Q: How does a nanobody grip a site made of strand edges, loops and the side of a helix, where backbone groups that need hydrogen bonds lie among greasy side chains? The target is the bacterial regulator and uracil phosphoribosyltransferase PyrR.

Target sequence: MLVCSMANYLNHHLKTQNRDDVLMVGIQTGGVWVAERLHALLKLPKPLGQLNIAFYRDDFSRIGLHPHVKPSSLPLEVENHHIILVDDVLHTGRTVRAALNEIFDYGRPASVTLAVLIERNGRELPIQPNIIGCSLCVEPGKHIKLCGPESLSLEIRTLHE

Starting nanobody: EVQLVESGGGLVQPGGSLRLSCAASGFTFSNYDMSWVRQAPGKGLEWIGRIFFFGTIYYNPSLKSLVTISRDNSKNTLYLQMNSLRAEDTATYYCAKYSLEADSSGILTPKIYWGQGTTVTVSS

In silico complex, binder last:
């Protein structure tokens, strides 16, 4: 389906590059679910990395540190590696910007390729994905949510739900 | 209702060029990804490429040097430019609309709408 289509595009991209230097990184939470499936389909040798961006966007967590917030988990190989950064829905671009900041805190990658399951309208930053499952124009007052983890599905929901 | 009508097919000599068009109606064309697909006689479907509504274009790598996909949102029209045509490019060429459509529960599922196709024959 969409994930299989993305894997096909990525697999062709990877045929023109050295796979030993490729590191896939998912943005929690839905991005990790998508990345897990892509990682398995592509049979990448390096383990999957994860980024937790929600911690950076929750100023109230610093008043009382939430015990269930997990830190990001990236291998030490970011330096000179080709990163495939994976998210579920690309909306404003703010989450991707935060993920890029964190990746570059670990080292200087050779490149970053952005793969998203859904590219939706409403971009606020000059950020464009390289690999796209599908584009979707979402009506005002609605949002799109990836549900999982066992079985992935996409839902359109009203914003105050 | 969604309608996709391909045109511009015909007989062309090897080495020639051809531009196919797909006229779209029944939906807001500029909001959807569009694709070209072909089927040679006696063969399965072969994906040519996809143009996303934000403007990114993916091509089948084996065809990338031969084809160019574009769209004109003001005319609700998808285009396929083909150059340096060979006998193996003889096929019926289809345009397709890819949609994620919500059911009554809000669950999005894919649906593909196809045109009738236009036939291209490359022969001397």
């Amino acid at each position: 389906m969409l994930v299989c289509s993305m894997a096909n595009y990525l697999n062709h991209h990877l045929k023109t590059q050295n796979r030993d230097d490729v590191l896939m990184v998912g943005i929690q939470t839905g991005g990790v679910w998508v990345a897990e499936r892509l990682h398995a389909l592509l049979k990448l040798p390096k383990p999957l990395g994860q980024l937790n961006i929600a911690f950076y966007r929750d100023d109230f967590s610093r008043i009382g540190l939430h015990p269930h917030v997990k830190p990001s988990s990236l291998p030490l190989e970011v330096e000179n590696h080709h990163i495939i950064l994976v998210d579920d829905v690309l909306h404003t671009g703010r989450t991707v910007r935060a993920a890029l900041n964190e990746i570059f805190d670990y080292g200087r990658p050779a490149s970053v390729t952005l793969a998203v399951l859904i590219e939706r309208n409403g971009r606020e930053l000059p950020i464009q994905p390289n690999i796209i499952g599908c584009s979707l124009c979402v009506e005002p007052g609605k949002h799109i949510k990836l549900c999982g983890p066992e079985s992935l599905s996409l839902e359109i929901r009203t914003l105050h739900e | 209702e969604v309608q996709l009508v391909e045109s511009g097919g015909g007989l062309v000599q090897p080495g020639g060029s051809l531009r196919l068009s797909c006229a779209a109606s029944g939906f807001t064309f500029s909001n959807y990804d569009m694709s070209w697909v072909r089927q040679a006689p006696g063969k399965g479907l072969e994906w040519i490429g996809r143009i996303f509504f934000f403007g990114t274009i993916y091509y089948n790598p084996s065809l990338k040097s031969l084809v160019t996909i574009s769209r004109d949102n003001s005319k609700n029209t998808l285009y396929l430019q083909m150059n340096s045509l060979r006998a193996e490019d003889t096929a019926t060429y289809y345009c397709a609309k890819y949609s994620l459509e919500a059911d009554s529960s809000g669950i999005l599922t894919p649906k593909i709408y196809w045109g009738q196709g236009t036939t291209v024959t490359v022969s001397s």

A: It has to match both shape and polarity. Every structure here is predicted, and the binding outcomes are computed from those models, not measured. Numbering runs sequentially along each chain, not by an antibody scheme.

Q: Each design is compared with the best design so far, initially the starting nanobody. What do the binder substitutions F52→N, F53→T and G106→N do?

A: They are predicted to impair binding severely. In CDR2, F52 originally rests on target I132, and F53 on target S135, L136 and C137, while G106 in CDR3 pairs its backbone with target I156. The variant cannot be placed reliably. Lost nonpolar surface in CDR2 is a plausible cause.

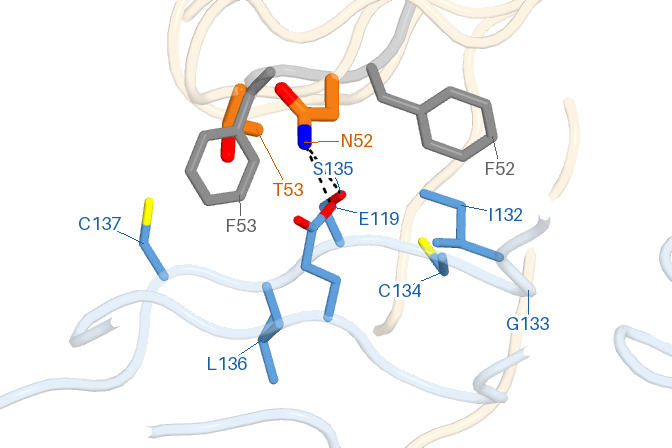
F52→N and F53→T near target I132 and S135 to C137, with old side chains gray, new ones orange and target residues blue. Only one of the repeated predictions is pictured each time, with dashes for its possible hydrogen bonds; the text goes by what most predictions agree on, which may be fewer bonds.

Q: What about L100→G with P110→V?

A: The modelled interaction gets much weaker. In CDR3, L100 covers target L2 and C134, and P110 meets target M1. No dependable pose emerges, but glycine removes a side chain and both substitutions could loosen the loop.

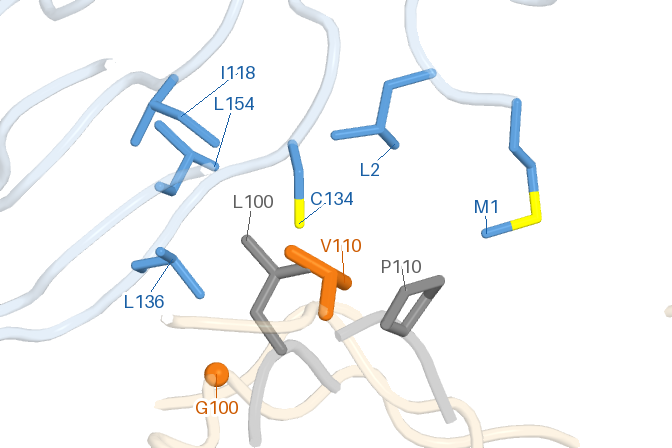
L100→G and P110→V beside target M1, L2 and C134.

Q: And F52→W with G106→Y?

A: This pair is predicted to diminish binding sharply. The added bulk may not fit where F52 meets target I132 or G106 meets target I156, though the variant's placement is too uncertain to tell.

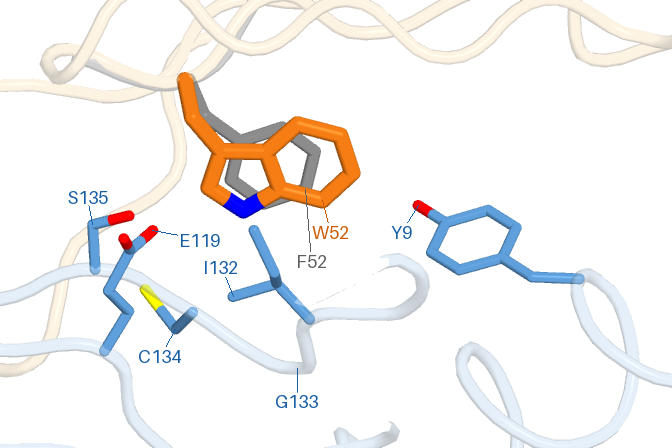
F52→W with target Y9, I132 and G133.

Q: How do Y32→D, Y98→H and G106→N fare?

A: They are predicted to boost binding, giving a new best design so far. N106 keeps the backbone hydrogen bond to target I156 and now also nestles against it. H98 gives up tyrosine's contacts with target L2 and C134, and position 32 has no steady contact either way. Binder F52, L100 and I107 gain target Y9, L136 and E155, respectively. The extra packing may help, but no substitution can take sole credit.

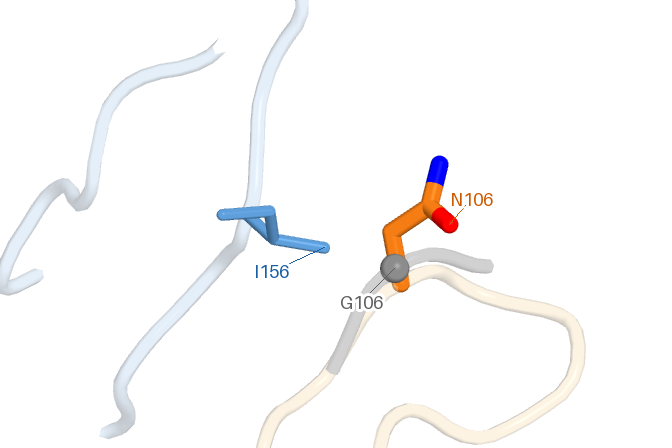
G106→N beside target I156.

Q: With those carried forward, what comes of D33→E, F52→Q and T56→R?

A: The modelled interaction becomes far weaker. D33 in CDR1 hydrogen-bonds to the backbone and side chain of target S135, whereas E33 only grazes it, suggesting that length matters even at equal charge. Q52 keeps target I132 but loses Y9. R56 forms a salt bridge with target E119, giving up threonine's hydrogen bond to target Q128 and contact with I132.

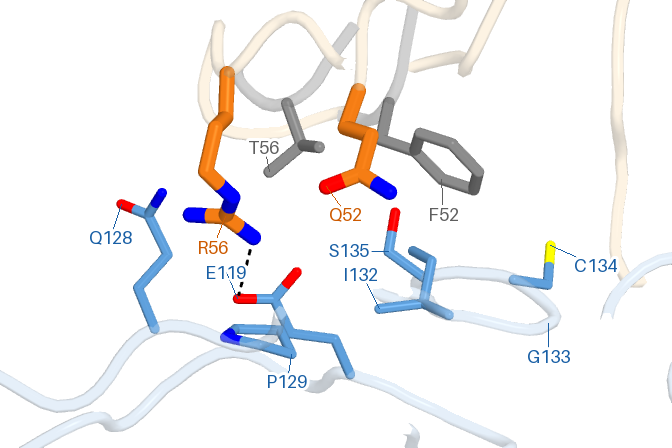
T56→R and F52→Q among target E119, Q128, P129 and I132.

Q: Suppose T56→R comes with N31→S and T109→E?

A: That design is predicted to impair binding. R56 again trades threonine's contacts for target E119, and bonds to the target P129 backbone. S31 lacks asparagine's steady hold on target C137, and position 109 makes no lasting contact before or after. The salt bridge apparently cannot offset the losses.

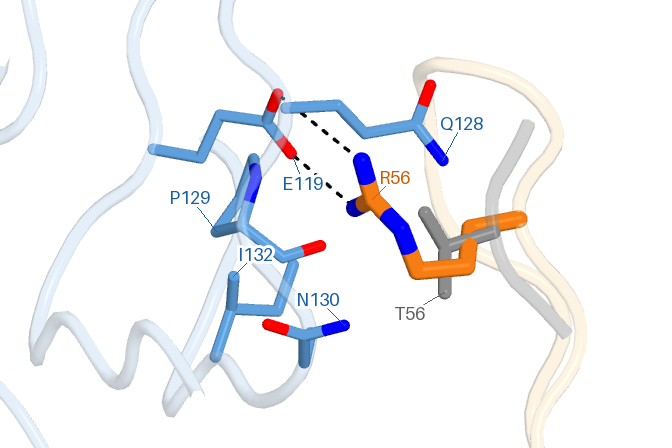
T56→R near target E119, Q128 and P129.

Q: What happens with F53→D and Y58→D?

A: They are predicted to diminish binding greatly. F53 lies against target S135 and C137, and Y58 against target Y9 and I131. The variant finds no trustworthy pose, perhaps because burying carboxylates on these uncharged surfaces is costly.

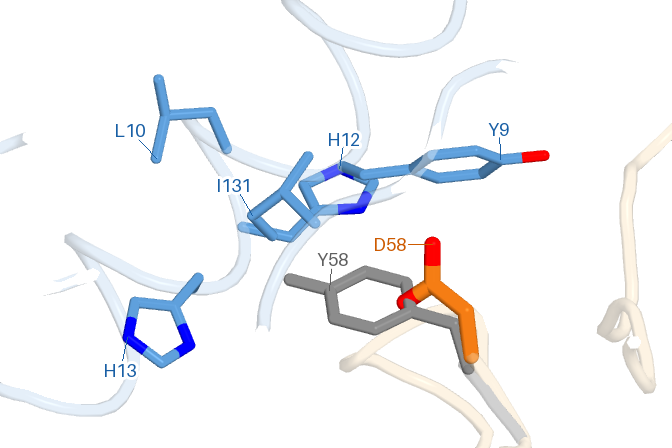
Y58→D, overlaid on the earlier design's pose, near target Y9, H12 and I131.

Q: And R50→K, T56→R and L100→I?

A: The modelled interaction gets weaker. R50 in CDR2 hydrogen-bonds to target Y9 and the G133 backbone, which lysine scarcely reaches. I100 keeps target C134 but loses L136, and R56 repeats its trade.

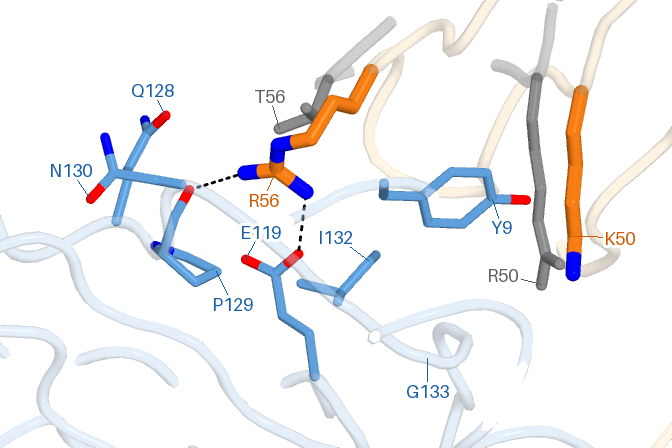
T56→R and R50→K with target Y9, E119, P129 and G133.

Q: What of F54→Q with L108→M?

A: Predicted binding stays about level, and neither is kept. F54 in CDR2 spans target E119, R120, N121 and S135; glutamine retains E119 and bonds to the R120 backbone. M108 in CDR3 preserves leucine's backbone pairing with target L154 and adds target L136 and E155. Gains and losses may cancel.

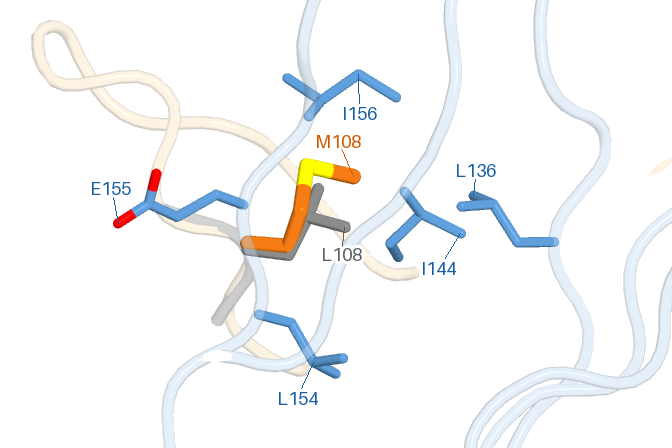
L108→M among target L136, L154, E155 and I156.

Q: How about D33→H, R50→T and L108→R?

A: Together they are predicted to impair binding heavily. They replace the hydrogen-bonding partners of target S135, Y9 and G133, and put a charge where leucine meets nonpolar target L154 and I156. With no reliable placement, the cause stays open.

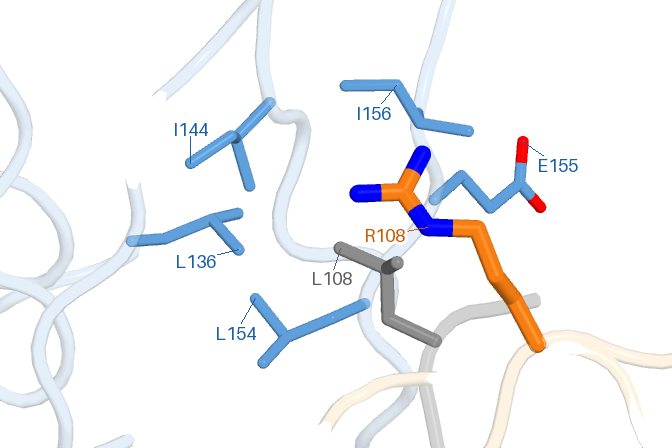
L108→R, overlaid on the earlier design's pose, near target I144, L154 and I156.

Q: What do D32→Y and F54→L do?

A: The modelled interaction gets stronger, and both carry forward. Position 32 in CDR1 still makes no steady contact, and L54 retains only target E119. Binder F53 gains target L136 while F52 loses target Y9. These contacts do not readily explain the gain.

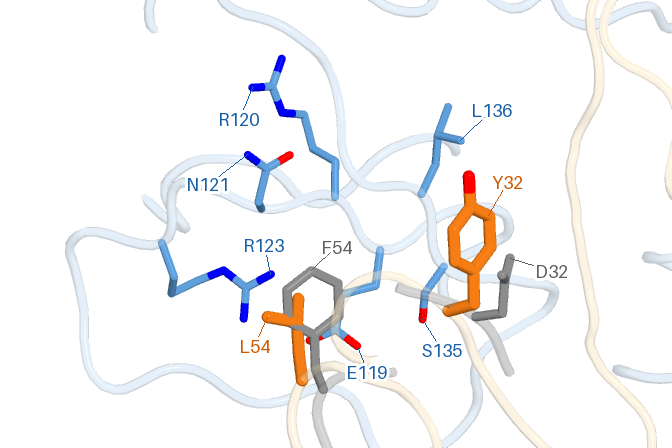
F54→L and D32→Y, with target E119, R120, N121 and S135.

Q: From there, what about T56→I, N106→F and L108→Y?

A: This design is predicted to diminish binding steeply. Isoleucine lacks the hydroxyl that threonine can offer target Q128, and the new rings may crowd target L154 and I156, but the pose is too doubtful to show it.

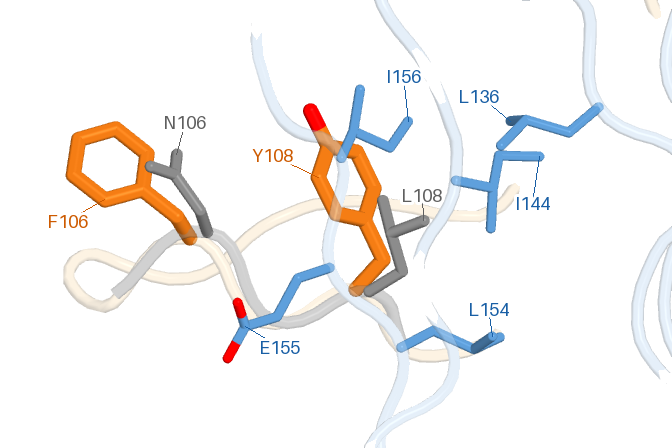
L108→Y and N106→F beside target L154, E155 and I156.

Q: And L100→V with I107→L?

A: They are predicted to impair binding. The shorter V100 holds target L136 but loses C134, and L107 only brushes target E155, where isoleucine sits snugly. Shape seems to matter in CDR3 even among similar side chains.

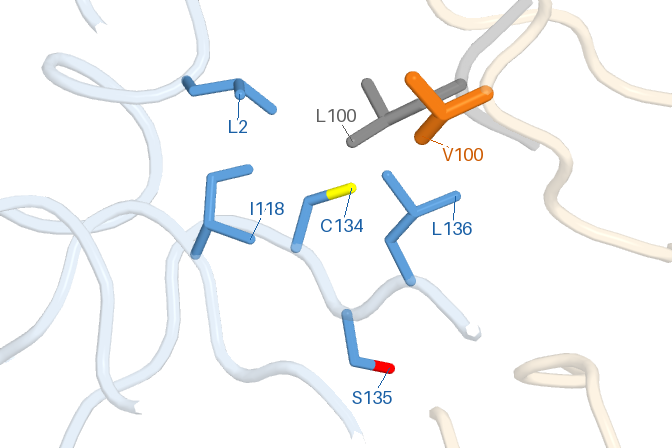
L100→V near target C134 and L136.

Q: What follows from F52→L, N106→D and I107→V?

A: A much weaker modelled interaction. L52 and D106 keep the contacts with target I132 and I156, but V107 hardly reaches target E155. Binder T56 loses target I132, and Y58 shifts from target Y9 toward I132. CDR2 may be seated differently, though the contacts only partly explain so large a drop.

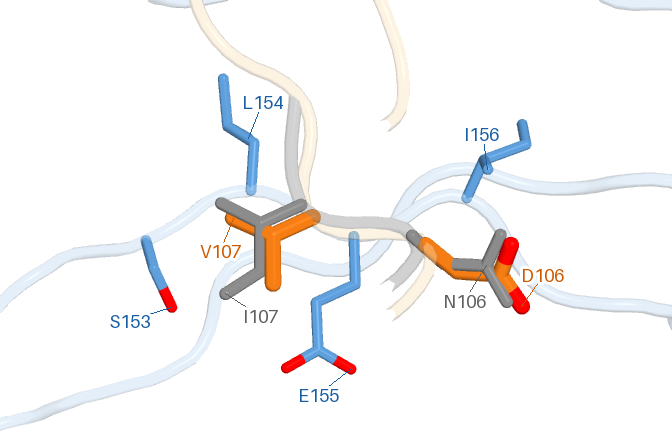
N106→D and I107→V along target S153 to I156.

Q: How do N31→S, F53→I and L54→F fare?

A: They are predicted to improve binding, making this the best design so far. S31 keeps target C137 here, and I53 covers target S135 to C137 as phenylalanine does. F54 regains target R120, N121 and S135, and binder Y58 adds a bond to the target I132 backbone. Broader coverage may contribute, but leucine at 54 also appears in an improved design, so the ring alone cannot be credited.

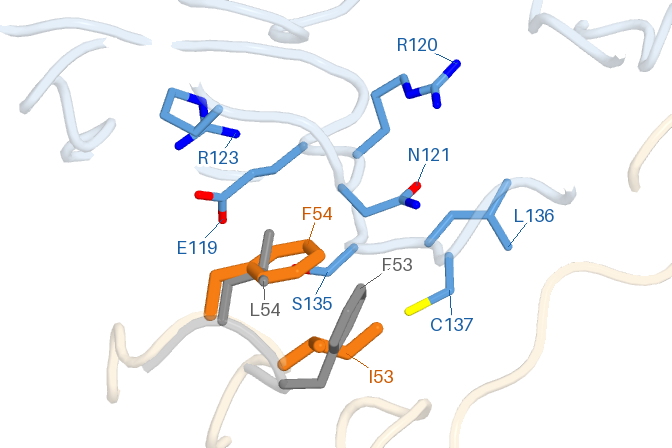
L54→F and F53→I with target E119 to N121 and S135 to C137.

Q: On that background, what about D33→T with I107→Y?

A: The modelled interaction gets far weaker. Unlike isoleucine, now in only glancing contact, Y107 leans on target S153 and hydrogen-bonds to E155. But T33 loses aspartate's bonds to target S135, and Y58 its bond to the target I131 backbone, which probably outweighs that gain.

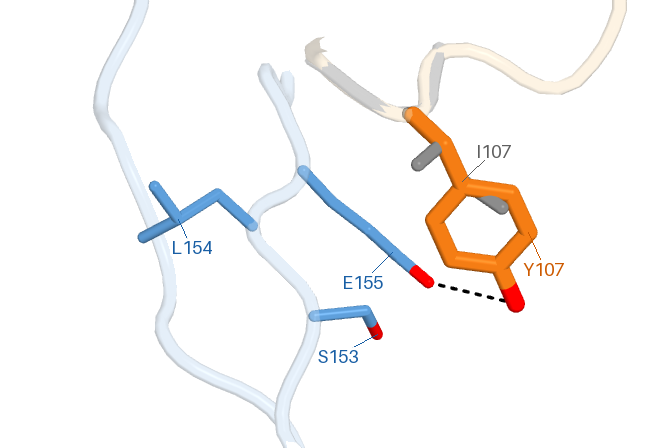
I107→Y beside target S153, L154 and E155.

Q: And D33→L, A102→Y and L108→F?

A: These are predicted to diminish binding drastically. Leucine cannot make aspartate's bonds to target S135, and rings may be too large where A102 skims target I156 and L108 meets target L154. No credible pose is available to confirm either idea.

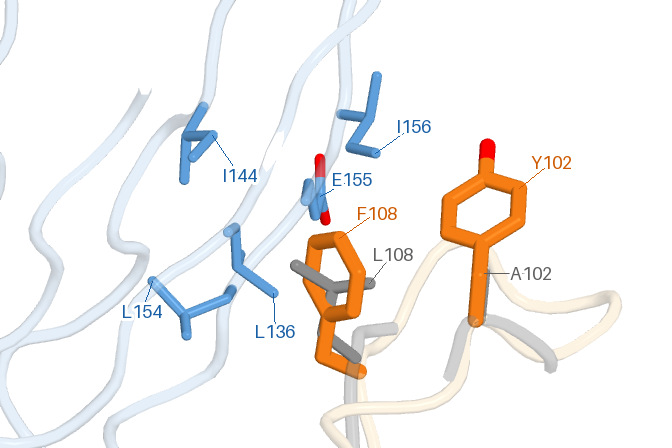
L108→F and A102→Y near target I144, L154 and I156.

Q: Which design ranks highest overall?

A: The one differing from the start by N31→S, F53→I, Y98→H and G106→N, with a far stronger modelled interaction and a confidently predicted interface.

Its sequence: EVQLVESGGGLVQPGGSLRLSCAASGFTFSSYDMSWVRQAPGKGLEWIGRIFIFGTIYYNPSLKSLVTISRDNSKNTLYLQMNSLRAEDTATYYCAKHSLEADSSNILTPKIYWGQGTTVTVSS

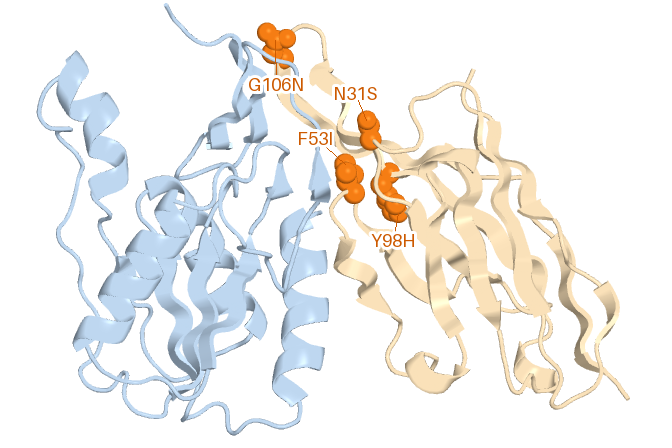
The whole final complex, target pale blue and binder pale orange, with side chains that differ from the start as orange spheres.

Q: What does this target want from a binder?

A: The predictions favor hydrogen bonds to its exposed backbone, surrounded by fitted packing. Binder D33 bonds to target S135, Y58 to target N130 through I132, and the backbones of N106 and L108 to target I156 and L154. Around them, the models prefer F52 and T56 on target I132, a nonpolar residue at 53 along target S135 to C137, phenylalanine or leucine at 54 near target E119, and L100 over target C134 and L136.

They disfavor designs that replace binder D33, R50, F52 or L100, put arginine at 56, bring acids to 53 and 58, place rings at 106 or 108, or add a charge at 108. Because the substitutions come in groups, each of these preferences remains an inference.